The target is a DUF971 domain-containing protein from Dadabacteria bacterium: MSVDIIKFELLNKNVLSILWSDSHLSYILTKDLRNSCPCATCRTAKKGFKKSLPILPSESYNIINSERVGKYALQFKWEDGHRTGIFSYVLLKKLCTCIECQN

The starting binder is a nanobody: QVQLQESGGGLVQPGGSLRLSCAASGSISSFAEIGWYRQAPGKQRELVAAIVDGRIIIYADSVKGRFTISRDNAKNTVYLQMNSLKPEDTAVYYCTARYRRGPPEYWGQGTQVTVSS

The predicted pose of the binder on its target:
């Protein structure tokens, strides 16, 4: 059975919370979310910096809008205008900060 | 069922300081989130500061640099040091907590903070 998002919200500009249908409560740093953006442009940029992480302006890490994509993902609009990444529920679960999810 | 008890609120002049305390009836190290929300009359409840997963510290933009959240795990107590207080900080301040596994979220009774000349 796949899990669904019951509720998601920004606690502030830097942390997204997600309540999953299995009652797990995930917190995700928006910096980690942006650094994991799966769109082609972001993947190409990261190939050039594989030995070191890129440093982006603070606007690149601030989410100004978020919405569901079907029953399988979220899409975010970032303060720098970026909005092409589709973050699957699998990816979102991997970005959870809790010790169980990090292991 | 955990109980949360706030203390330390009061009346203070602009520019002043207060320290809020939140005593929990159980271990605070087991919470996924513990922190402070506030609600002014007629306004929506808003996050002030929180500790997430025991290590990630969050502040609302409006309080960054003026407020500091901290905790004492041995005393099961979370603190909010509020410096450089402004009239817009006037609100009821609630201690809140959430476990890793979903509802319910826990709330204290609240403590009034009033910043007025």
């Amino acid at each position: 059975m796949s899990v669904d998002i019951i509720k998601f919200e920004l606690l502030n500009k830097n942390v997204l919370s997600i309540l999953w249908s299995d009652s797990h409560l995930s917190y995700i740093l928006t910096k980690d979310l942006r650094n994991s953006c799966p769109c082609a442009t972001c993947r190409t940029a990261k190939k050039g910096f594989k030995k070191s992480l890129p440093i982006l302006p603070s606007e690149s890490y601030n989410i100004i809008n978020s919405e569901r994509v079907g029953k399988y993902a979220l899409q975010f609009k970032w303060e720098d205008g970026h909005r092409t990444g589709i973050f699957s529920y699998v990816l979102l679960k991997k970005l959870c900060t809790c010790i169980e999810c990090q292991n | 069922q955990v109980q949360l008890q706030e203390s330390g609120g009061g009346l203070v002049q602009p520019g002043g300081s207060l320290r809020l305390s939140c005593a929990a009836s159980g271990s605070i190290s087991s919470f996924a989130e513990i922190g402070w929300y506030r609600q002014a009359p007629g306004k929506q409840r808003e996050l002030v500061a929180a500790i997430v997963d025991g290590r990630i510290i969050i502040y609302a933009d409006s309080v960054k640099g003026r407020f500091t959240i901290s905790r004492d795990n041995a005393k099961n107590t979370v603190y909010l040091q509020m410096n450089s207080l402004k009239p817009e900080d006037t609100a009821v301040y609630y201690c809140t907590a959430r476990y890793r596994r979903g509802p319910p979220e826990y709330w204290g009774q609240g403590t009034q903070v009033t910043v007025s000349s």

The site spans target strands carrying Leu11, Val15, Leu25 and Tyr27, neighbouring loops, and the stretch from Thr97 to Gln102. Nanobody numbering is sequential along the chain. Every structure and outcome here comes from prediction, and no binding was measured. Each step is compared with the parent, the best design so far.

What does p.Ile58Ala do? The binder's Ile58, in CDR2, rests against target Leu11, Asn12 and Val15. The substitution is predicted to be helpful, and this design becomes the parent. Alanine only grazes the patch, so the gain may come from relieving a crowded spot.

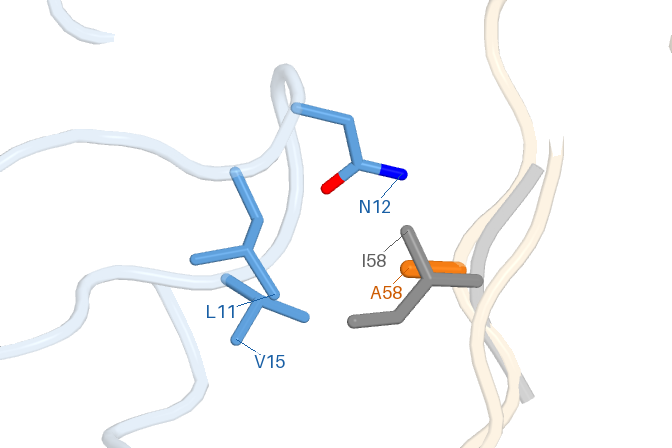
p.Ile58Ala beside target Leu11, Asn12 and Val15, with the old side chain gray, the new one orange and target residues blue. Only one of the repeated predictions is pictured each time, with dashes for its possible hydrogen bonds; the text follows the consensus of the predictions, so the two can differ.

How does p.Glu33Arg fare? Glu33, in CDR1, lies against target Tyr27 and hydrogen-bonds to it. The change is expected to hurt. Arginine touches target Leu11 and Tyr27 but loses the hydrogen bond, and binder Arg98 loses its salt bridge to target Glu9. A carboxylate probably suits the tyrosine hydroxyl better.

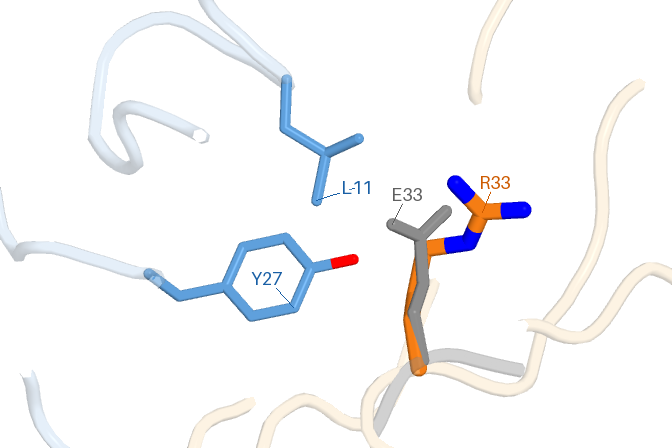
p.Glu33Arg with target Leu11 and Tyr27.

What about p.Arg98Ser + p.Gly102Pro in CDR3? Arg98 pairs with target Glu9 and leans on Leu25, while Gly102 bonds backbone to backbone with target Ser23. Together they are predicted to be very harmful, leaving no reliable placement for the binder. Serine lacks arginine's reach and proline has no backbone NH to donate, so either could be responsible.

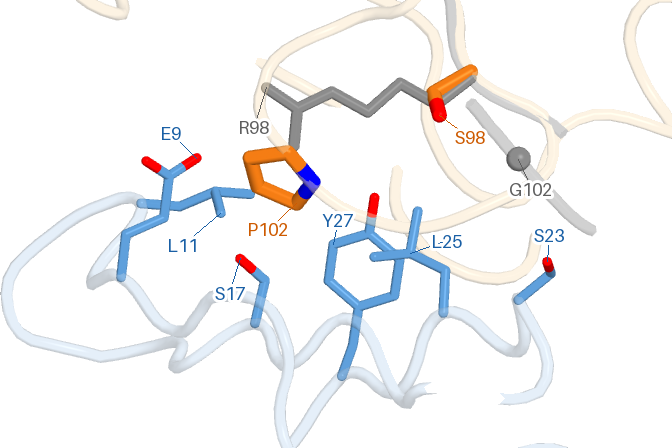
p.Arg98Ser + p.Gly102Pro laid onto the parent's pose, near target Glu9, Ser23 and Leu25.

What follows from p.Asp53Glu + p.Arg98Gly? Asp53, in CDR2, hydrogen-bonds to target Thr97, and Arg98 reaches target Glu9 and Leu25. This step is expected to hurt badly, and the binding mode again becomes uncertain. Losing Arg98 is the common thread, though the longer acid may contribute.

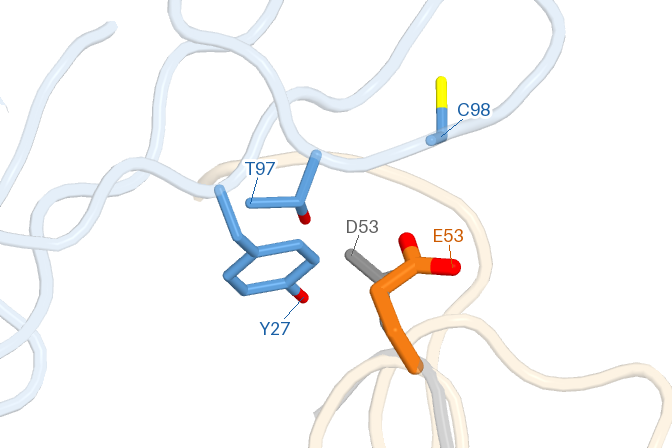
p.Asp53Glu laid onto the parent's pose, near target Tyr27, Thr97 and Cys98.

How does p.Val52Phe + p.Tyr59Val play out in CDR2? Val52 sits against target Tyr27, and the backbone of Tyr59 hydrogen-bonds to target Asn12. The pair is predicted to be harmful. Phenylalanine adds contact with target Leu11 and Val15, but Val59 loses the bond, and binder Leu47 trades target Leu11 for Asn12. The ring may be nudging this edge out of place, though neither substitution is tested alone.

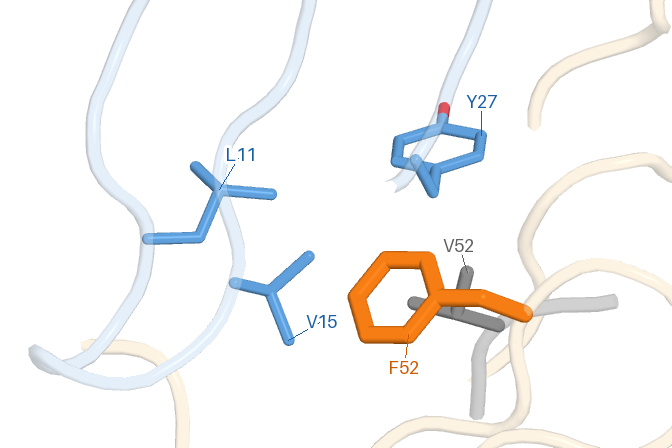
p.Val52Phe with target Leu11, Val15 and Tyr27.

And p.Tyr59Leu + p.Arg101Asn? Tyr59 makes that backbone bond, while Arg101, in CDR3, bonds to the backbone of target Asp22, touches His24 and forms a salt bridge with the target's Glu100. The step is predicted to be harmless but no improvement, so the parent stays. Leu59 keeps the bond to target Asn12, suggesting the tyrosine ring is dispensable. Asn101 hydrogen-bonds to target His24, perhaps offsetting the lost contacts.

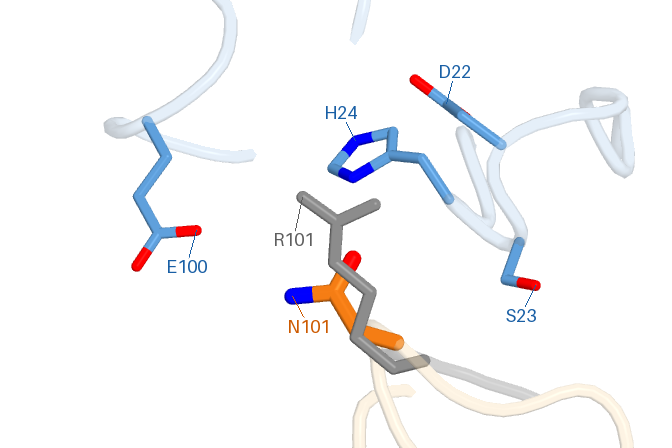
p.Arg101Asn with target Asp22, His24 and Glu100.

What does p.Asp53Asn do alone? It removes the charge from the binder's hydrogen-bonding partner for target Thr97. The predicted effect is about neutral, and the parent is unchanged. Asparagine keeps the bond and touches target Cys98, while binder Arg100 loses some contact with target His24 and Leu25. The charge appears unnecessary.

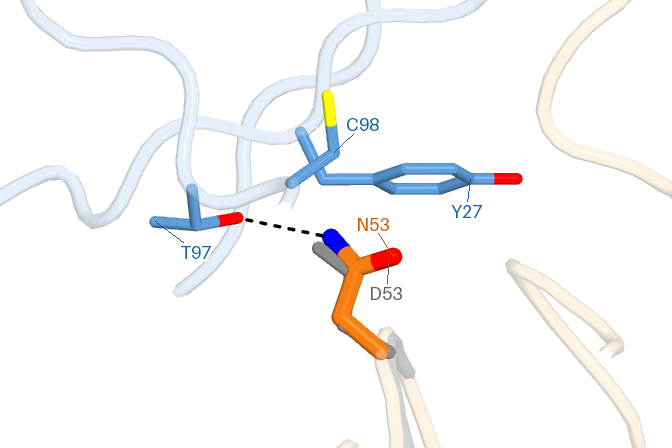
p.Asp53Asn with target Tyr27, Thr97 and Cys98.

Where does p.Ile56Arg + p.Arg101Ile lead? Ile56, in CDR2, nestles against target Leu29 and Thr97, and Arg101 engages target Asp22, His24 and Glu100. The swap is predicted to be severely harmful, with no trustworthy docking arrangement. Plausibly both are mismatched, putting charge beside a leucine and a hydrocarbon among acids, but their effects cannot be separated.

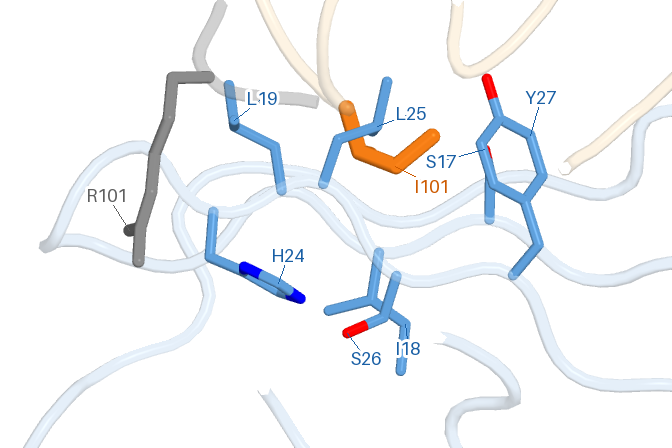
p.Arg101Ile laid onto the parent's pose, near target His24, Leu25 and Tyr27.

How about p.Ala32Gly + p.Arg98Ala? Ala32, in CDR1, just brushes target Tyr27, while Arg98 contacts target Glu9 and Leu25. These are expected to hurt greatly, and the binder finds no convincing position. Suspicion again falls on shortening Arg98, although glycine could also loosen CDR1.

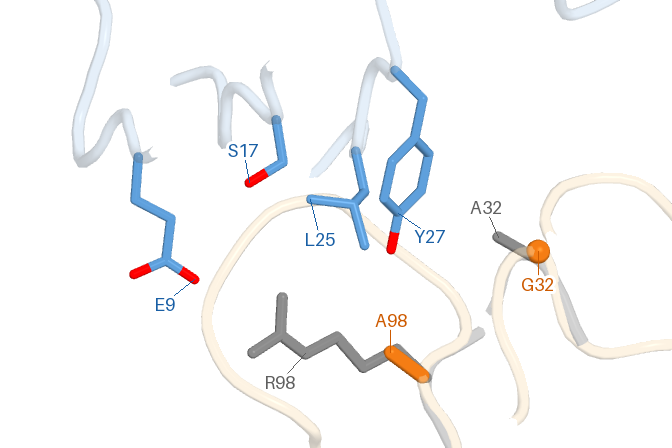
p.Ala32Gly + p.Arg98Ala laid onto the parent's pose, near target Glu9, Leu25 and Tyr27.

What comes of p.Ile56Leu + p.Arg100Thr? Ile56 touches target Leu29 and Thr97. The binder's Arg100, in CDR3, lies along target His24 and Cys98 and bonds to the Leu25 backbone through both its own backbone and its side chain. The combination is predicted to be very harmful. Leu56 loses target Thr97, and Thr100 keeps only the backbone pairing. Thinner packing at either position could explain the drop.

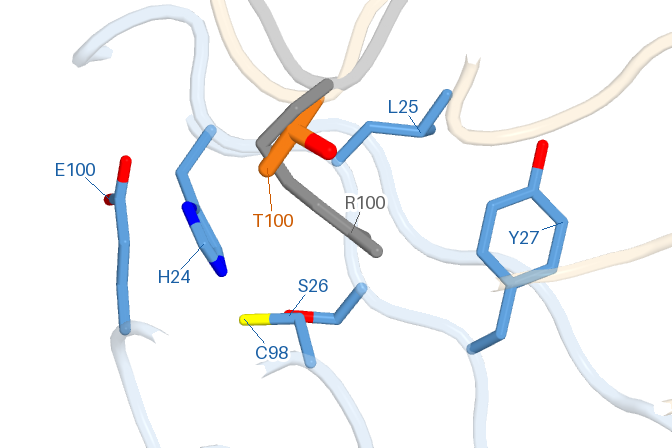
p.Arg100Thr with target His24, Leu25, Cys98 and Glu100.

What happens with p.Asp53Asn + p.Arg100Ile? Asp53 bonds to target Thr97, and Arg100 contacts target His24, Leu25 and Cys98. The pair is expected to help, and both substitutions enter the parent. Ile100 keeps the backbone pairing and presses against the target's Cys98 and Glu100, while Asn53 keeps its bond and settles against target Thr97 and Cys98. Binder Ala32 and Glu33 gain contact with target Tyr27 and Leu11 respectively, though Arg98 loses its salt bridge. Since Asn53 alone changed little, the gain likely comes from isoleucine's compact hydrophobic shape, perhaps in concert with Asn53.

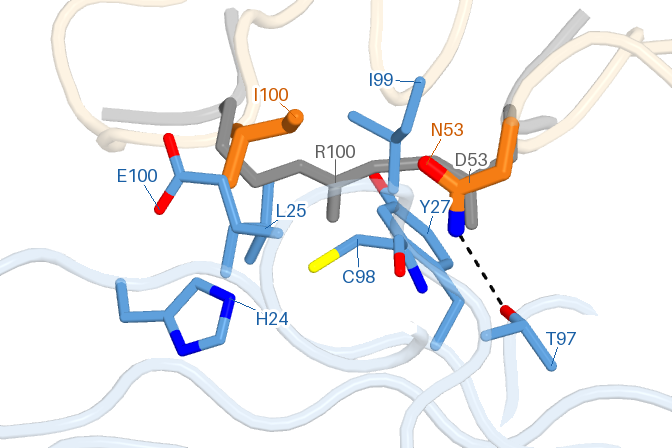
p.Asp53Asn + p.Arg100Ile with target Leu25, Thr97, Cys98 and Glu100.

What is the effect of p.Ile100Lys? Ile100 pairs with the backbone of target Leu25 and lies against the target's Cys98 and Glu100. Lysine is expected to hurt. Only the backbone bond survives, and no salt bridge forms with the nearby glutamate. This spot seems to reward packing over positive charge.

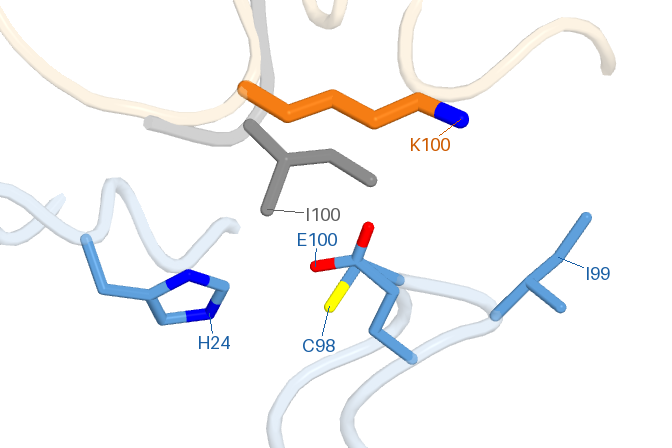
p.Ile100Lys with target His24, Cys98 and Glu100.

What of p.Phe31Leu + p.Gly54Asn? Neither Phe31 in CDR1 nor Gly54 in CDR2 touches the target consistently. The step is predicted to be helpful, and both are carried forward. The new residues make no steady contact either, so contacts do not explain the gain. An effect on loop shape is possible.

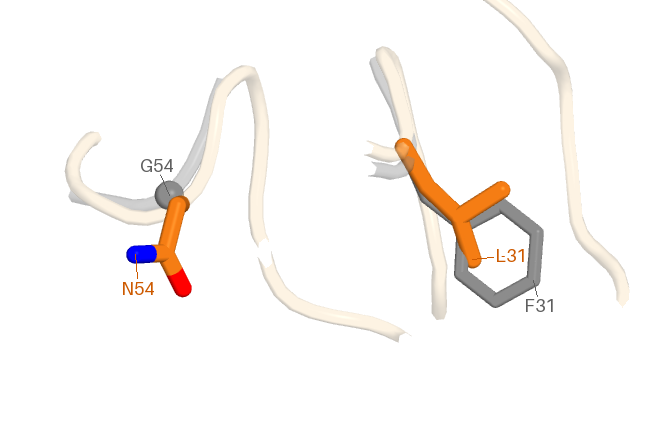
p.Phe31Leu + p.Gly54Asn, with no target residue close enough to draw.

How does p.Ala58Val + p.Ile100Tyr turn out? Ala58 skims target Leu11, Asn12 and Val15, and Ile100 contacts the target's Leu25, Cys98 and Glu100. The prediction is that this is strongly harmful. Valine presses on target Asn12 and Val15. Tyr100 keeps target Leu25 and Cys98 and adds a bond from its backbone to His24, but loses the target's Glu100. Either side chain may be too bulky for its place.

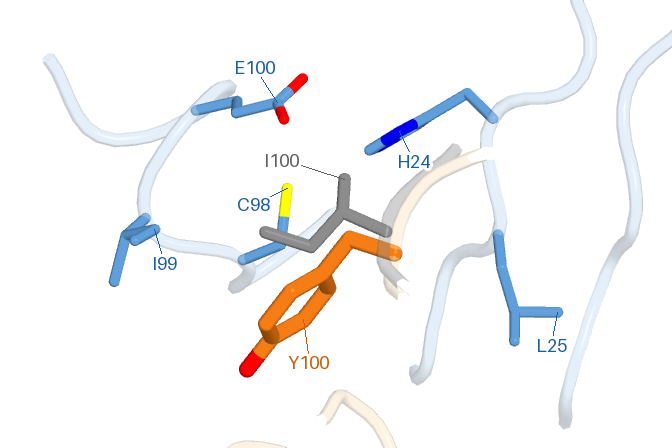
p.Ile100Tyr with target His24, Leu25, Cys98 and Glu100.

What if p.Asn53Asp + p.Ile100Arg restores the starting residues? Asn53 bonds to target Thr97 and touches Cys98, while Ile100 contacts the target's Leu25, Cys98 and Glu100. The reversal is expected to hurt. Polar contacts appear, including Asp53 to the target's Cys98 backbone and binder Arg98 to target Glu9. But binder Ala32 leaves target Tyr27, Arg100 does not rest on the target's Glu100, and binder Arg101 loses a salt bridge to target Asp22. The added bonds apparently do not repay these losses.

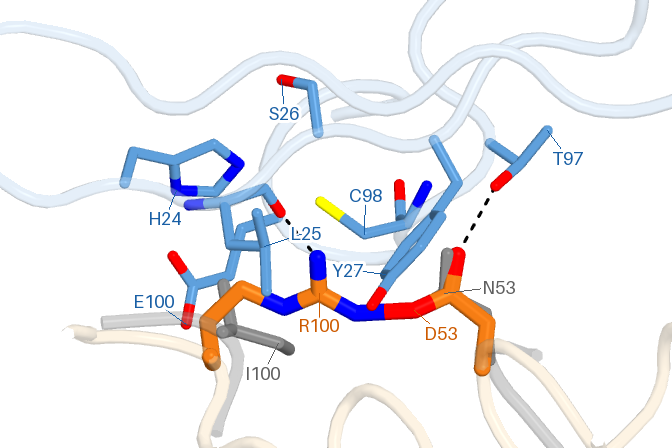
p.Asn53Asp + p.Ile100Arg with target His24, Leu25, Thr97 and Cys98.

What does p.Arg98Gly do by itself? In this parent, Arg98 leans on target Leu25 without bridging to Glu9. The substitution is predicted to be very harmful, and no dependable complex emerges. With the salt bridge already absent, arginine's value probably lies in covering target Leu25 or supporting the shape of CDR3.

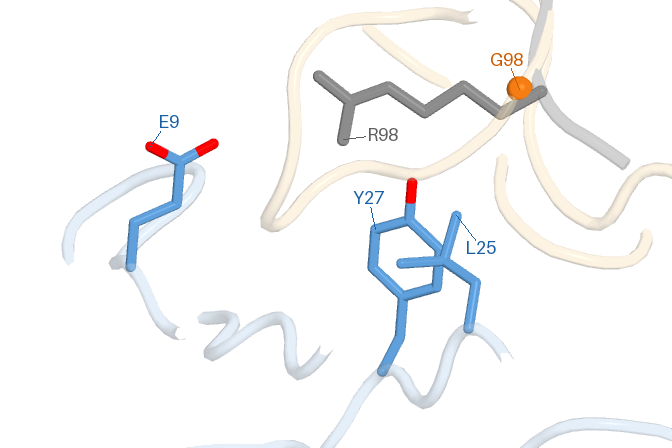
p.Arg98Gly laid onto the parent's pose, near target Glu9, Leu25 and Tyr27.

And how does p.Ala58Gly fare? Ala58 makes only glancing contact with target Leu11, Asn12 and Val15. Glycine is expected to hurt badly, and retains just a faint touch on Asn12. The methyl group may fill a small space or steady the binder's backbone, which would explain why alanine outdoes both isoleucine and glycine.

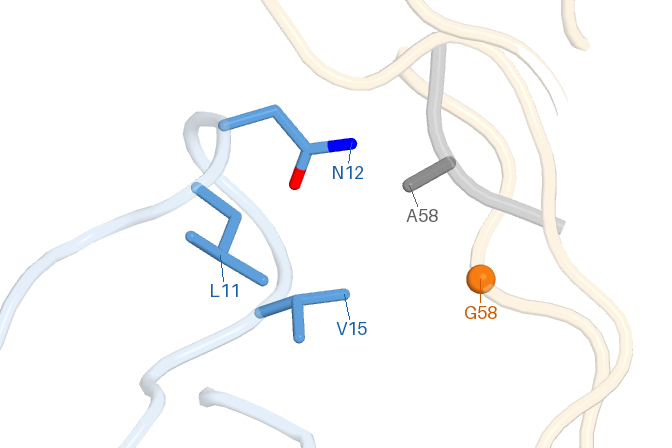
p.Ala58Gly with target Leu11, Asn12 and Val15.

The best design overall carries p.Phe31Leu + p.Asp53Asn + p.Gly54Asn + p.Ile58Ala + p.Arg100Ile. It is predicted to be far better than the start, with a confidently modelled interface: QVQLQESGGGLVQPGGSLRLSCAASGSISSLAEIGWYRQAPGKQRELVAAIVNNRIIAYADSVKGRFTISRDNAKNTVYLQMNSLKPEDTAVYYCTARYIRGPPEYWGQGTQVTVSS

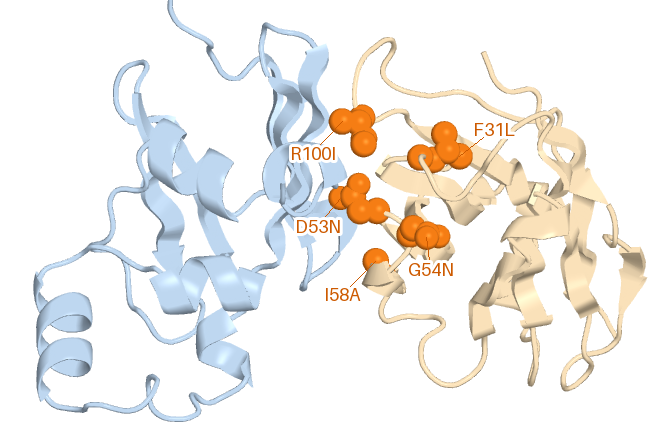
The final complex, with the target pale blue, the binder pale orange and side chains that differ from the start as orange spheres.

So what does this target want? In CDR3, the predictions favor Arg98 over target Leu25, and a compact hydrophobic Ile100 against the target's Cys98 and Glu100. The backbones of binder positions 100 and 102 pair with target Leu25 and Ser23. Position 101 seems to suit a polar side chain, either arginine reaching the target's acids or asparagine bonding to His24.

Elsewhere, they favor Glu33 bonding to target Tyr27 with Ala32 and Val52 alongside, Asn53 at target Thr97, Ile56 against target Leu29 and Thr97, and alanine at 58. Position 59 bonds to target Asn12 through its backbone, while framework Leu47 and Asp61 meet target Leu11 and Lys13. Leu31 and Asn54 are favored as a pair, for reasons unknown.

The predictions argue most clearly against stripping the side chain from binder position 98 or 58, and against arginine at 33 or lysine at 100. Proline at 102, extra bulk at 52, 58 or 100, and replacements for Ile56 are also suspect, though the evidence there comes mostly from paired substitutions.